# Mutating a minibinder against a Symbiodiniaceae PDZ protein

The surface covered by this 84-residue minibinder includes an exposed strand, a neighbouring helix, and loops and helices further along the chain of its target, a PDZ domain-containing protein from Symbiodiniaceae. All structures and binding outcomes here come from computation, not from experiment.

Target sequence: MADEPEESRFVVVITKEQSASLGLDVTYRTWTKSGVFITKVFEDGLIASWNQKNDPSKRVSVGDFIYQVNQVSKDTVAMITELKTQKHLAIHVMKRFGKPIPPLQGGPEAGVKAHAQESRRSDVEALLQQLNGVTDEELAGLICVALEQRPHLRHVVLGR

Starting binder: MKKDKDKNRIEIYIIADEIDNYLIIRIDDGGGIIYFEFPYDFKIEEFKEIEKFAKKLEKALEEEAKEEGKEAIVRFEFSFRLNN

Computed backbone of the complex, before any changes:
């Protein structure tokens, strides 16, 4: 990403009028460079309108990466806040030329949906025991304890 | 050496998807991947708190894994819609 040629970078200039939305789905990863990957561009949003009016070299595509919004860089949460709250947006995009978003090793959906098997559950238990003798239930309990100071987040982890 | 590092590395991914309403806790111990998927309905306003949780969990697990000669890393992925 930092090693991409400068010609792979472009700026999208948007003024949010009439409660119009950008029309994007995005993914944030805490272990990658600050910014978000674009996972979908909706046909009826401001980004799609930009794409229709601009040269292909400045069009936003799925897989592209937003690395700066207005003057905000190196802080993904602040970039997201800027995108949601500001009327005038200068969105700095790194073109990725159709490359897919880098997958997780094996991916969350990548051909591993049959991985929740009984034998793999035993492997998790062995892993948790190597991590200080904790079981699957104890690891889940540790996550729940860390969320007790944030009760609304408990529904995210436990479904309650 | 790199192979030994991979076998001694445990990655825990917390994958939250606001669009499709799921949460995955995915554990990769270098030798295999197992995951637990939960149907969840959560809101973007919780993003900062989830990020703080992931950092705290990573720090706690690093301390525990170190005592067993292992490296533990917690990573967070969050997918959401920027429509309104």
């Amino acid at each position: 990403m930092a090693d991409e040629p400068e010609e792979s970078r472009f700026v999208v200039v948007i003024t949010k009028e009439q409660s119009a939305s950008l029309g994007l789905d995005v993914t944030y990863r805490t272990w990658t460079k600050s910014g978000v990957f674009i996972t979908k561009v909706f046909e009826d949003g401001l980004i799609a309108s930009w794409n229709q009016k601009n040269d292909p070299s400045k069009r936003v595509s799925v897989g592209d990466f937003i690395y700066q919004v207005n003057q905000v860089s190196k802080d993904t949460v602040a970039m997201i806040t800027e995108l949601k709250t500001q009327k005038h947006l200068a969105i700095h995009v790194m073109k990725r030329f159709g490359k897919p978003i880098p997958p997780l090793q094996g991916g969350p959906e990548a051909g591993v949906k049959a991985h929740a098997q009984e034998s793999r559950r035993s492997d998790v238990e062995a892993l948790l025991q190597q991590l200080n003798g904790v079981t699957d239930e104890e690891l889940a309990g540790l996550i729940c304890v860390a969320l007790e100071q944030r009760p609304h987040l408990r529904h995210v982890v436990l479904g309650r | 050496m790199k192979k030994d590092k991979d076998k001694n590395r445990i990655e825990i991914y917390i994958i939250a998807d606001e669009i499709d309403n799921y949460l995955i806790i995915r554990i990769d111990d270098g030798g295999g991947i197992i995951y637990f998927e939960f149907p969840y309905d959560f809101k973007i306003e919780e993003f900062k708190e989830i990020e703080k949780f992931a950092k705290k969990l990573e720090k706690a697990l690093e301390e525990e894994a170190k005592e067993e000669g292992k490296e533990a890393i917690v990573r967070f992925e969050f997918s959401f819609r920027l429509n309104n």

Mutations are always in the binder. Each step is compared with the current lead, the best design so far.

## Step 1: Y40->L

Loop residue Y40 has no stable contact with the target. With leucine there, predicted binding is improved, and the mutant becomes the current lead.

L40 makes no stable contact either, but the pose shifts and binder L82 now packs against target K84. The benefit may therefore be indirect.

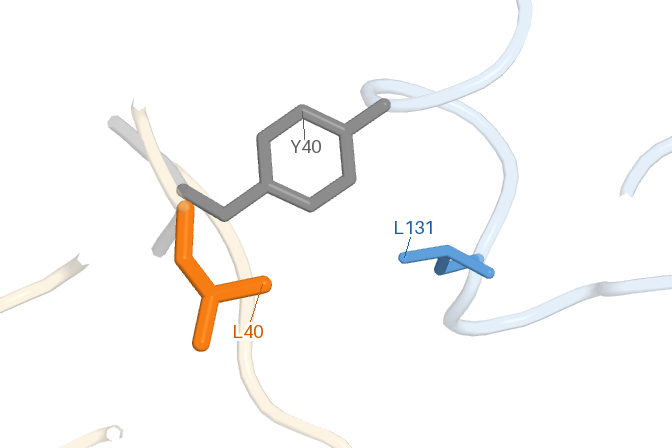
Y40->L near target L131, with the old binder overlaid on the new pose, the old side chain gray, the new one orange and target residues blue. The close-ups each come from a single predicted structure, whose polar contacts are dashed; the discussion ignores those that don't recur across predictions.

## Step 2: Y35->E

Y35, in the third strand, lies against target G111, V112 and K113 and forms backbone hydrogen bonds with V112 and A114. Glutamate leaves predicted binding essentially unchanged, so the lead stays.

In a shifted pose, E35 touches only target P108. The original contacts seem dispensable or are compensated.

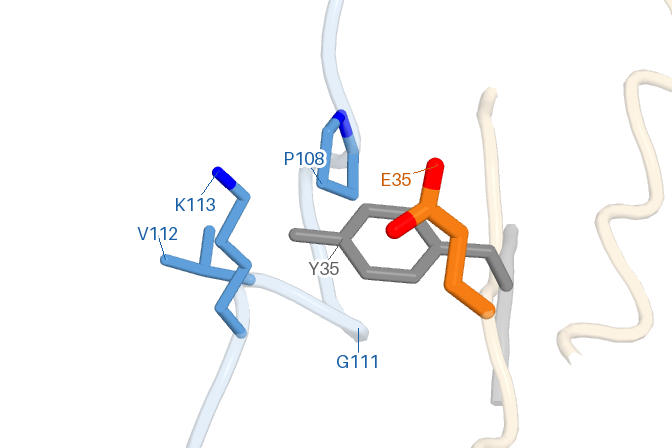
Y35->E with target P108, G111, V112 and K113.

## Step 3: R26->Y

R26, in the second strand, rests on target L104 and hydrogen-bonds to the backbone of Q105. The tyrosine variant is a poorer predicted binder and is dropped.

The binder repositions, with Y26 against target G107 and P108. A rigid ring probably cannot replace arginine's combination of flexible reach and hydrogen-bond donors.

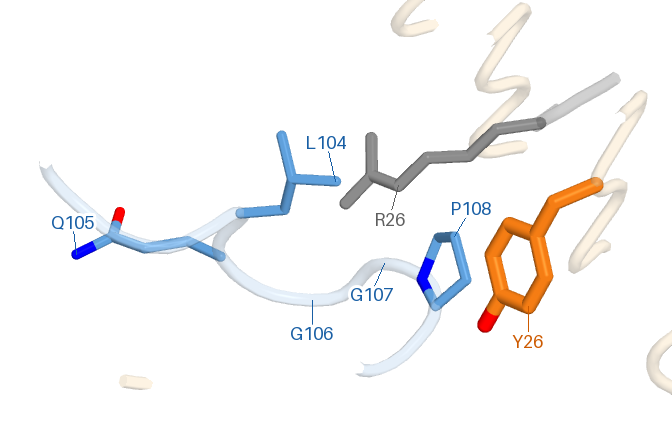
R26->Y beside the target stretch from L104 to P108.

## Step 4: I19->E and E64->R

Loop residue I19 packs on target D25, while E64, in the helix, has no lasting contact. The pair is expected to reduce affinity sharply and is discarded.

The pose changes, and neither new residue engages the target. Glutamate near target D25 may be repelled, although the charge reversal at position 64 could also contribute.

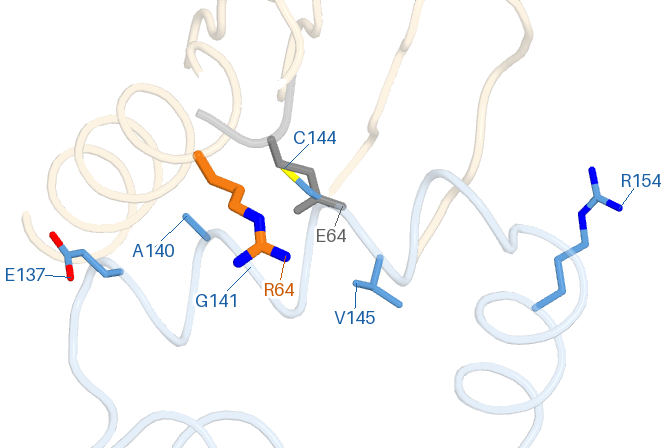
E64->R with target E137, A140, G141, C144, V145 and R154.

## Step 5: F78->L and N83->K

F78, in the fourth strand, pairs through its backbone with target Y28. Loop residue N83 grazes target S21 and K84. The double mutant is superior by the score and takes over as lead.

L78 keeps the backbone bond, and K83 only brushes target K84. These contacts do not explain the gain or show which mutation supplies it.

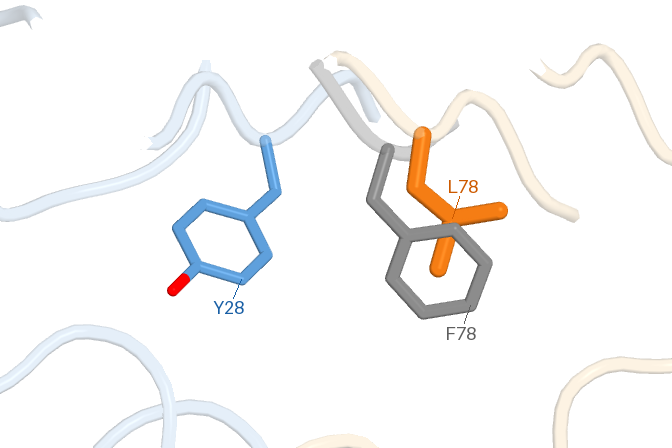
F78->L beside target Y28.

## Step 6: L82->E

L82, just past the fourth strand, bonds to the backbone of target L24 and nestles against L24, L83 and K84. Predicted binding is reduced with glutamate, so leucine stays.

In the altered pose, E82 gains a salt bridge to target K16 and hydrogen bonds to the backbone of L22 and G23, but stops packing on L24 and L83. The polar gains apparently do not repay the lost hydrophobic packing.

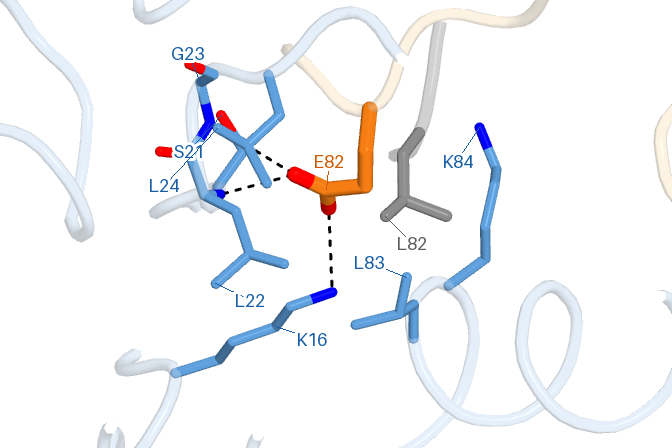
L82->E among target K16, S21, L22, G23, L24, L83 and K84.

## Step 7: L57->F

Helix residue L57 sits against target L139 and I143. Phenylalanine is inferior by the score and is not kept.

F57 meets target L139 and L142 instead. As the pose moves, binder E51 leaves target T30 and binder F53 leaves target V134, suggesting that the ring is too bulky for this fit between helices.

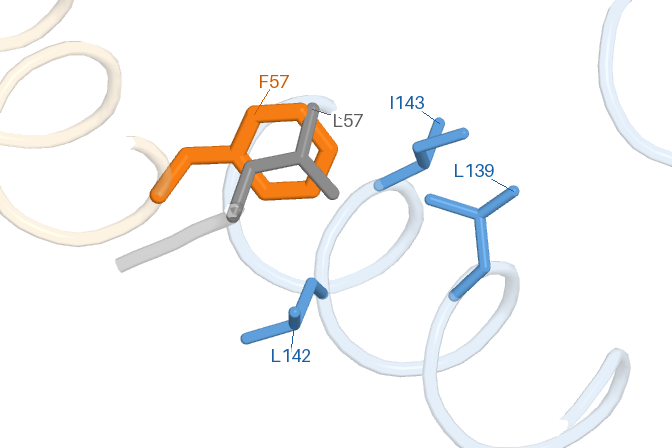
L57->F with target L139, L142 and I143.

## Step 8: F42->D and E68->T

Loop residue F42 covers target L128 and Q129, and helix residue E68 leans on target V156. Together the mutations give a poorer predicted binder, and the lead stands.

The pose shifts, and neither shorter side chain holds a contact. Losing the ring's hydrophobic cover is a plausible cause, but the two effects cannot be separated.

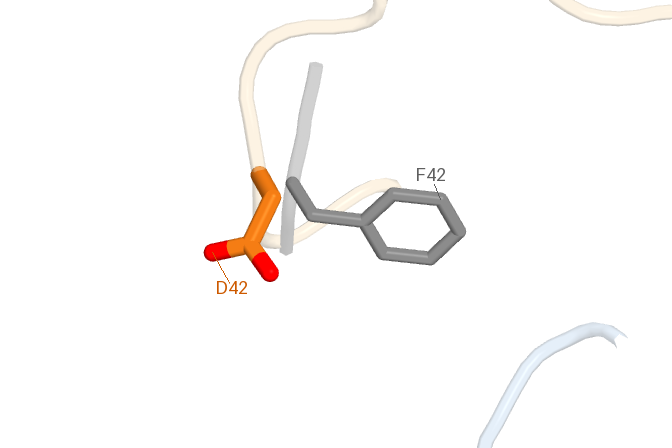
F42->D, with the old binder overlaid on the new pose and no target residue near enough to draw.

## Step 9: R26->L and E77->Q

R26 contacts target L104 and Q105. E77, in the fourth strand, lies across target T27, R29 and W31, forming a salt bridge with R29. The combination is expected to reduce affinity and is set aside.

In the new pose, L26 hardly reaches target L104 and loses the hydrogen bond. Q77 keeps its packing but offers target R29 only a neutral hydrogen bond. Either loss could matter, and the first agrees with step 3.

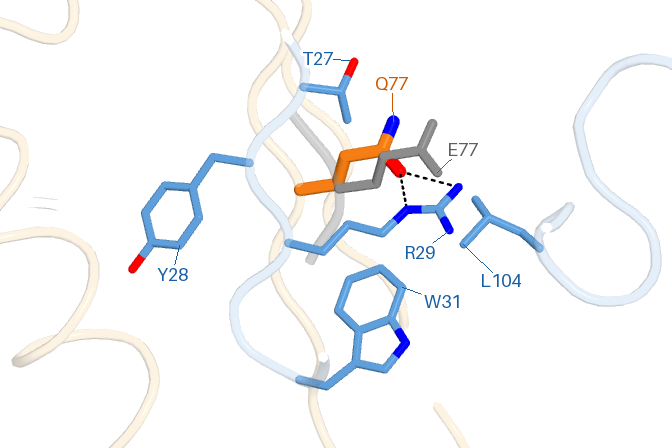
E77->Q with target T27, Y28, R29, W31 and L104.

## Step 10: G32->A

G32, in the loop before the third strand, lightly touches target R150. With alanine, predicted binding is reduced, so glycine remains.

The pose moves, and A32 has no steady partner. The loop may need a backbone shape that glycine adopts more easily.

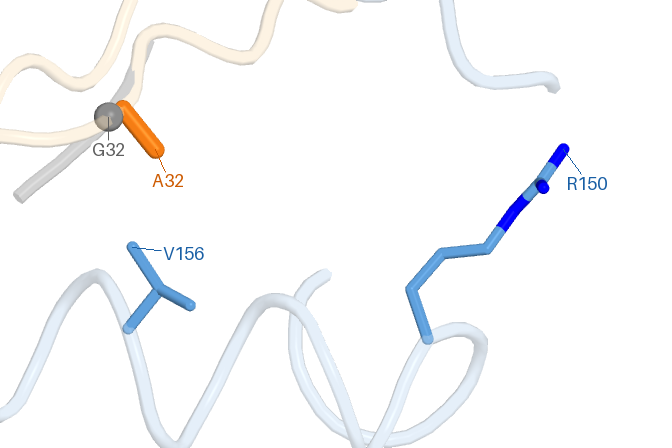
G32->A near target R150 and V156.

## Step 11: E46->S and L61->F

Loop residue E46 packs on target N132, and helix residue L61 skims target I143. This variant is inferior by the score and goes no further.

S46 loses its contact, while F61 settles against target A140 and I143. The loss at position 46 may outweigh the added packing, or the ring itself may fit poorly.

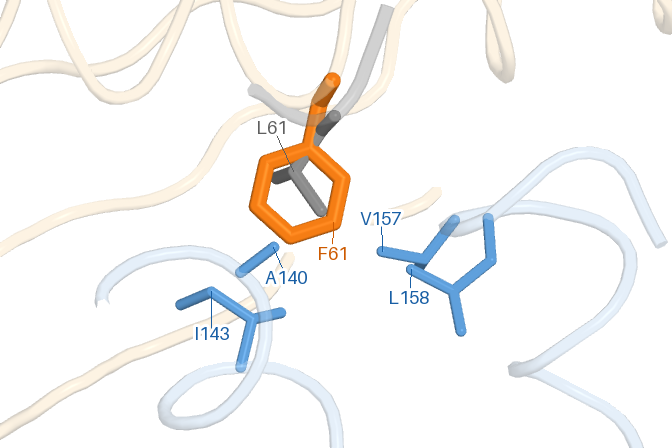
L61->F with target A140, I143, V157 and L158.

## Step 12: F76->W

F76, in the fourth strand, packs on target T30 and hydrogen-bonds to it through the backbone. Tryptophan makes a poorer predicted binder and is not adopted.

W76 preserves these contacts, but the pose shifts. Binder E51 loses target Y28 and T30, and binder F53 loses target V134. The larger ring may displace the binder's helix.

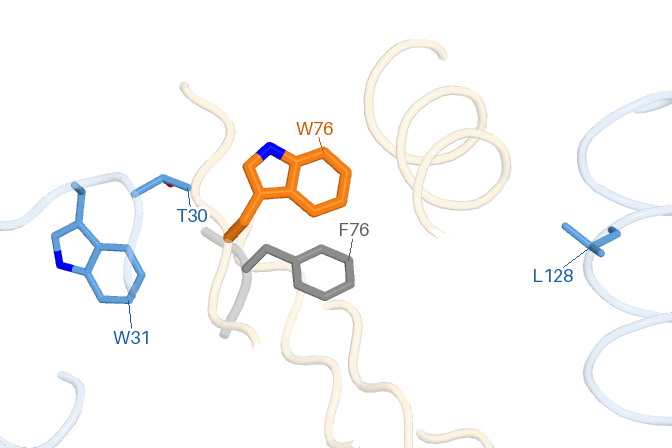
F76->W with target T30, W31 and L128.

## Step 13: F47->M

Helix residue F47 rests on target V77 and I80. Predicted binding is about the same with methionine, and the lead is retained.

M47 reaches the same two residues, so this patch does not appear to require an aromatic ring.

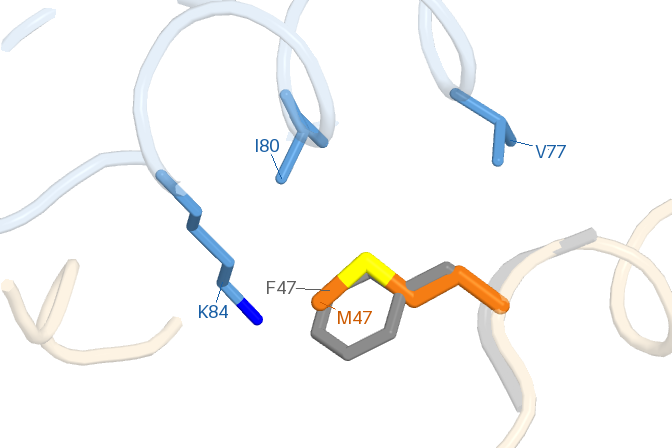
F47->M with target V77, I80 and K84.

## Step 14: F36->V and F76->Y

F36, in the third strand, is surrounded by target A114, H115, A116, V145 and A146, while F76 lies on target T30. Predicted binding is greatly reduced by the pair, and neither is carried forward.

In a shifted pose, V36 only grazes target V124, whereas Y76 keeps its contacts with target T30. Emptying the pocket around position 36 is the likelier cause, though step 12 suggests that position 76 is also sensitive to added bulk.

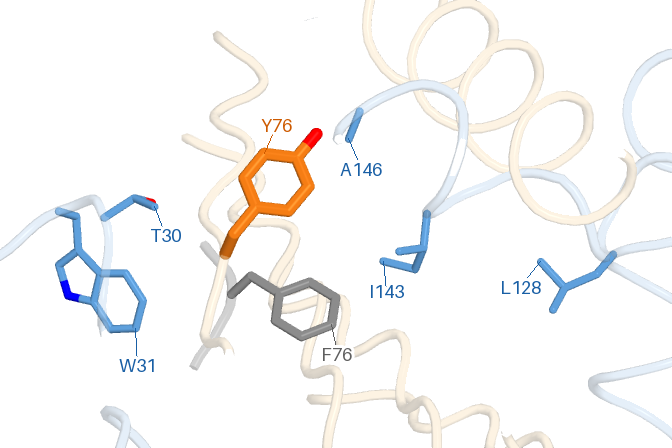
F76->Y with target T30, W31, L128, I143 and A146.

## Step 15: D29->N

Loop residue D29 has no persistent target contact in the current lead. Asparagine is roughly level by the score and does not replace it.

N29 also finds no partner, although binder F53 moves from target V134 to A146 and L147 as the pose shifts. The charge seems to matter little here.

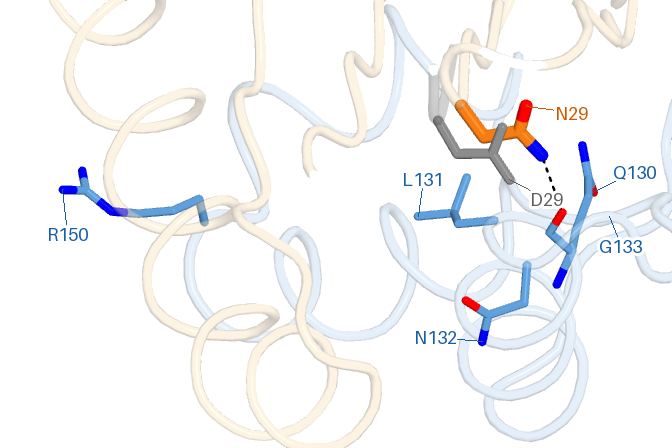
D29->N with target Q130, L131, N132, G133 and R150.

## Step 16: F47->Q and K48->R

F47 contacts target V77 and I80, and its helix neighbour K48 just reaches V77. The pair is expected to enhance affinity and becomes the lead.

Q47 keeps the packing and adds a hydrogen bond to target K84. R48 lies against target V77 and forms a salt bridge with D75. Both seem suited to a hydrophobic patch with a charged rim, though neither was tested alone.

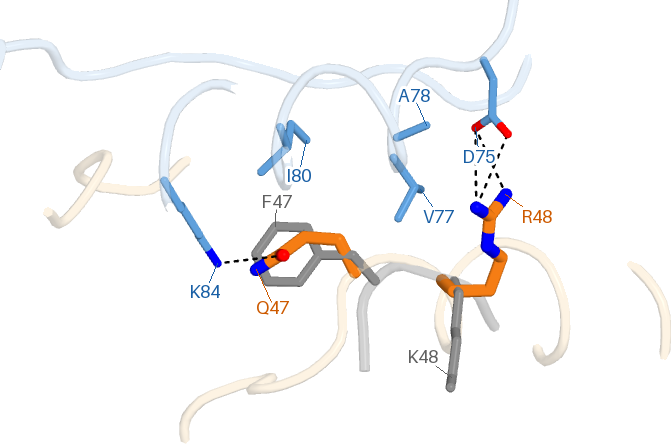
F47->Q and K48->R with target D75, V77, A78, I80 and K84.

## What the target favors

The best design carries Y40->L, F78->L, N83->K, F47->Q and K48->R. It is a far better predicted binder than the start, with a confidently modelled interface.

Final binder: MKKDKDKNRIEIYIIADEIDNYLIIRIDDGGGIIYFEFPLDFKIEEQREIEKFAKKLEKALEEEAKEEGKEAIVRFELSFRLKN

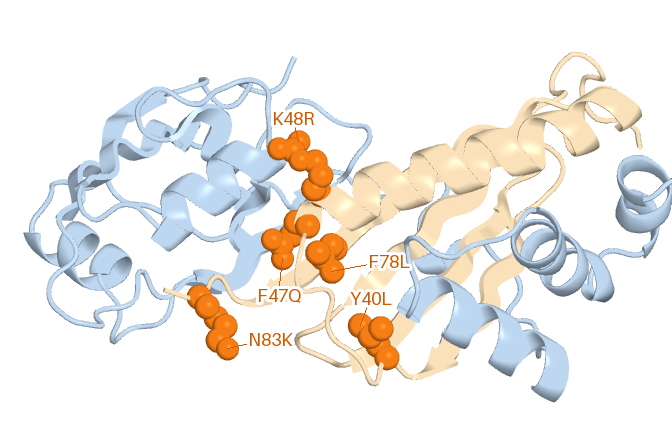
The final complex, with the target pale blue, the binder pale orange and side chains that differ from the start as orange spheres.

The predictions favor keeping the backbone pairing of binder positions 76, 78, 80 and 82 with target T30, Y28, V26 and L24. Hydrophobic side chains do best when they fit: leucine at 57 and 82, phenylalanine at 76 and, judging from paired mutations, phenylalanine at 36 and 42.

Among polar residues, they favor arginine at 26 for the target's loop backbone. Paired mutations also support glutamate at 77 opposite target R29, and glutamine at 47 with arginine at 48 toward target K84 and D75.

The predictions argue against larger rings at 57 and 76, an acid at 82 and replacing glycine 32 with alanine, and less certainly against acids at 19 and 42. Extra contacts are most promising where the existing packing survives.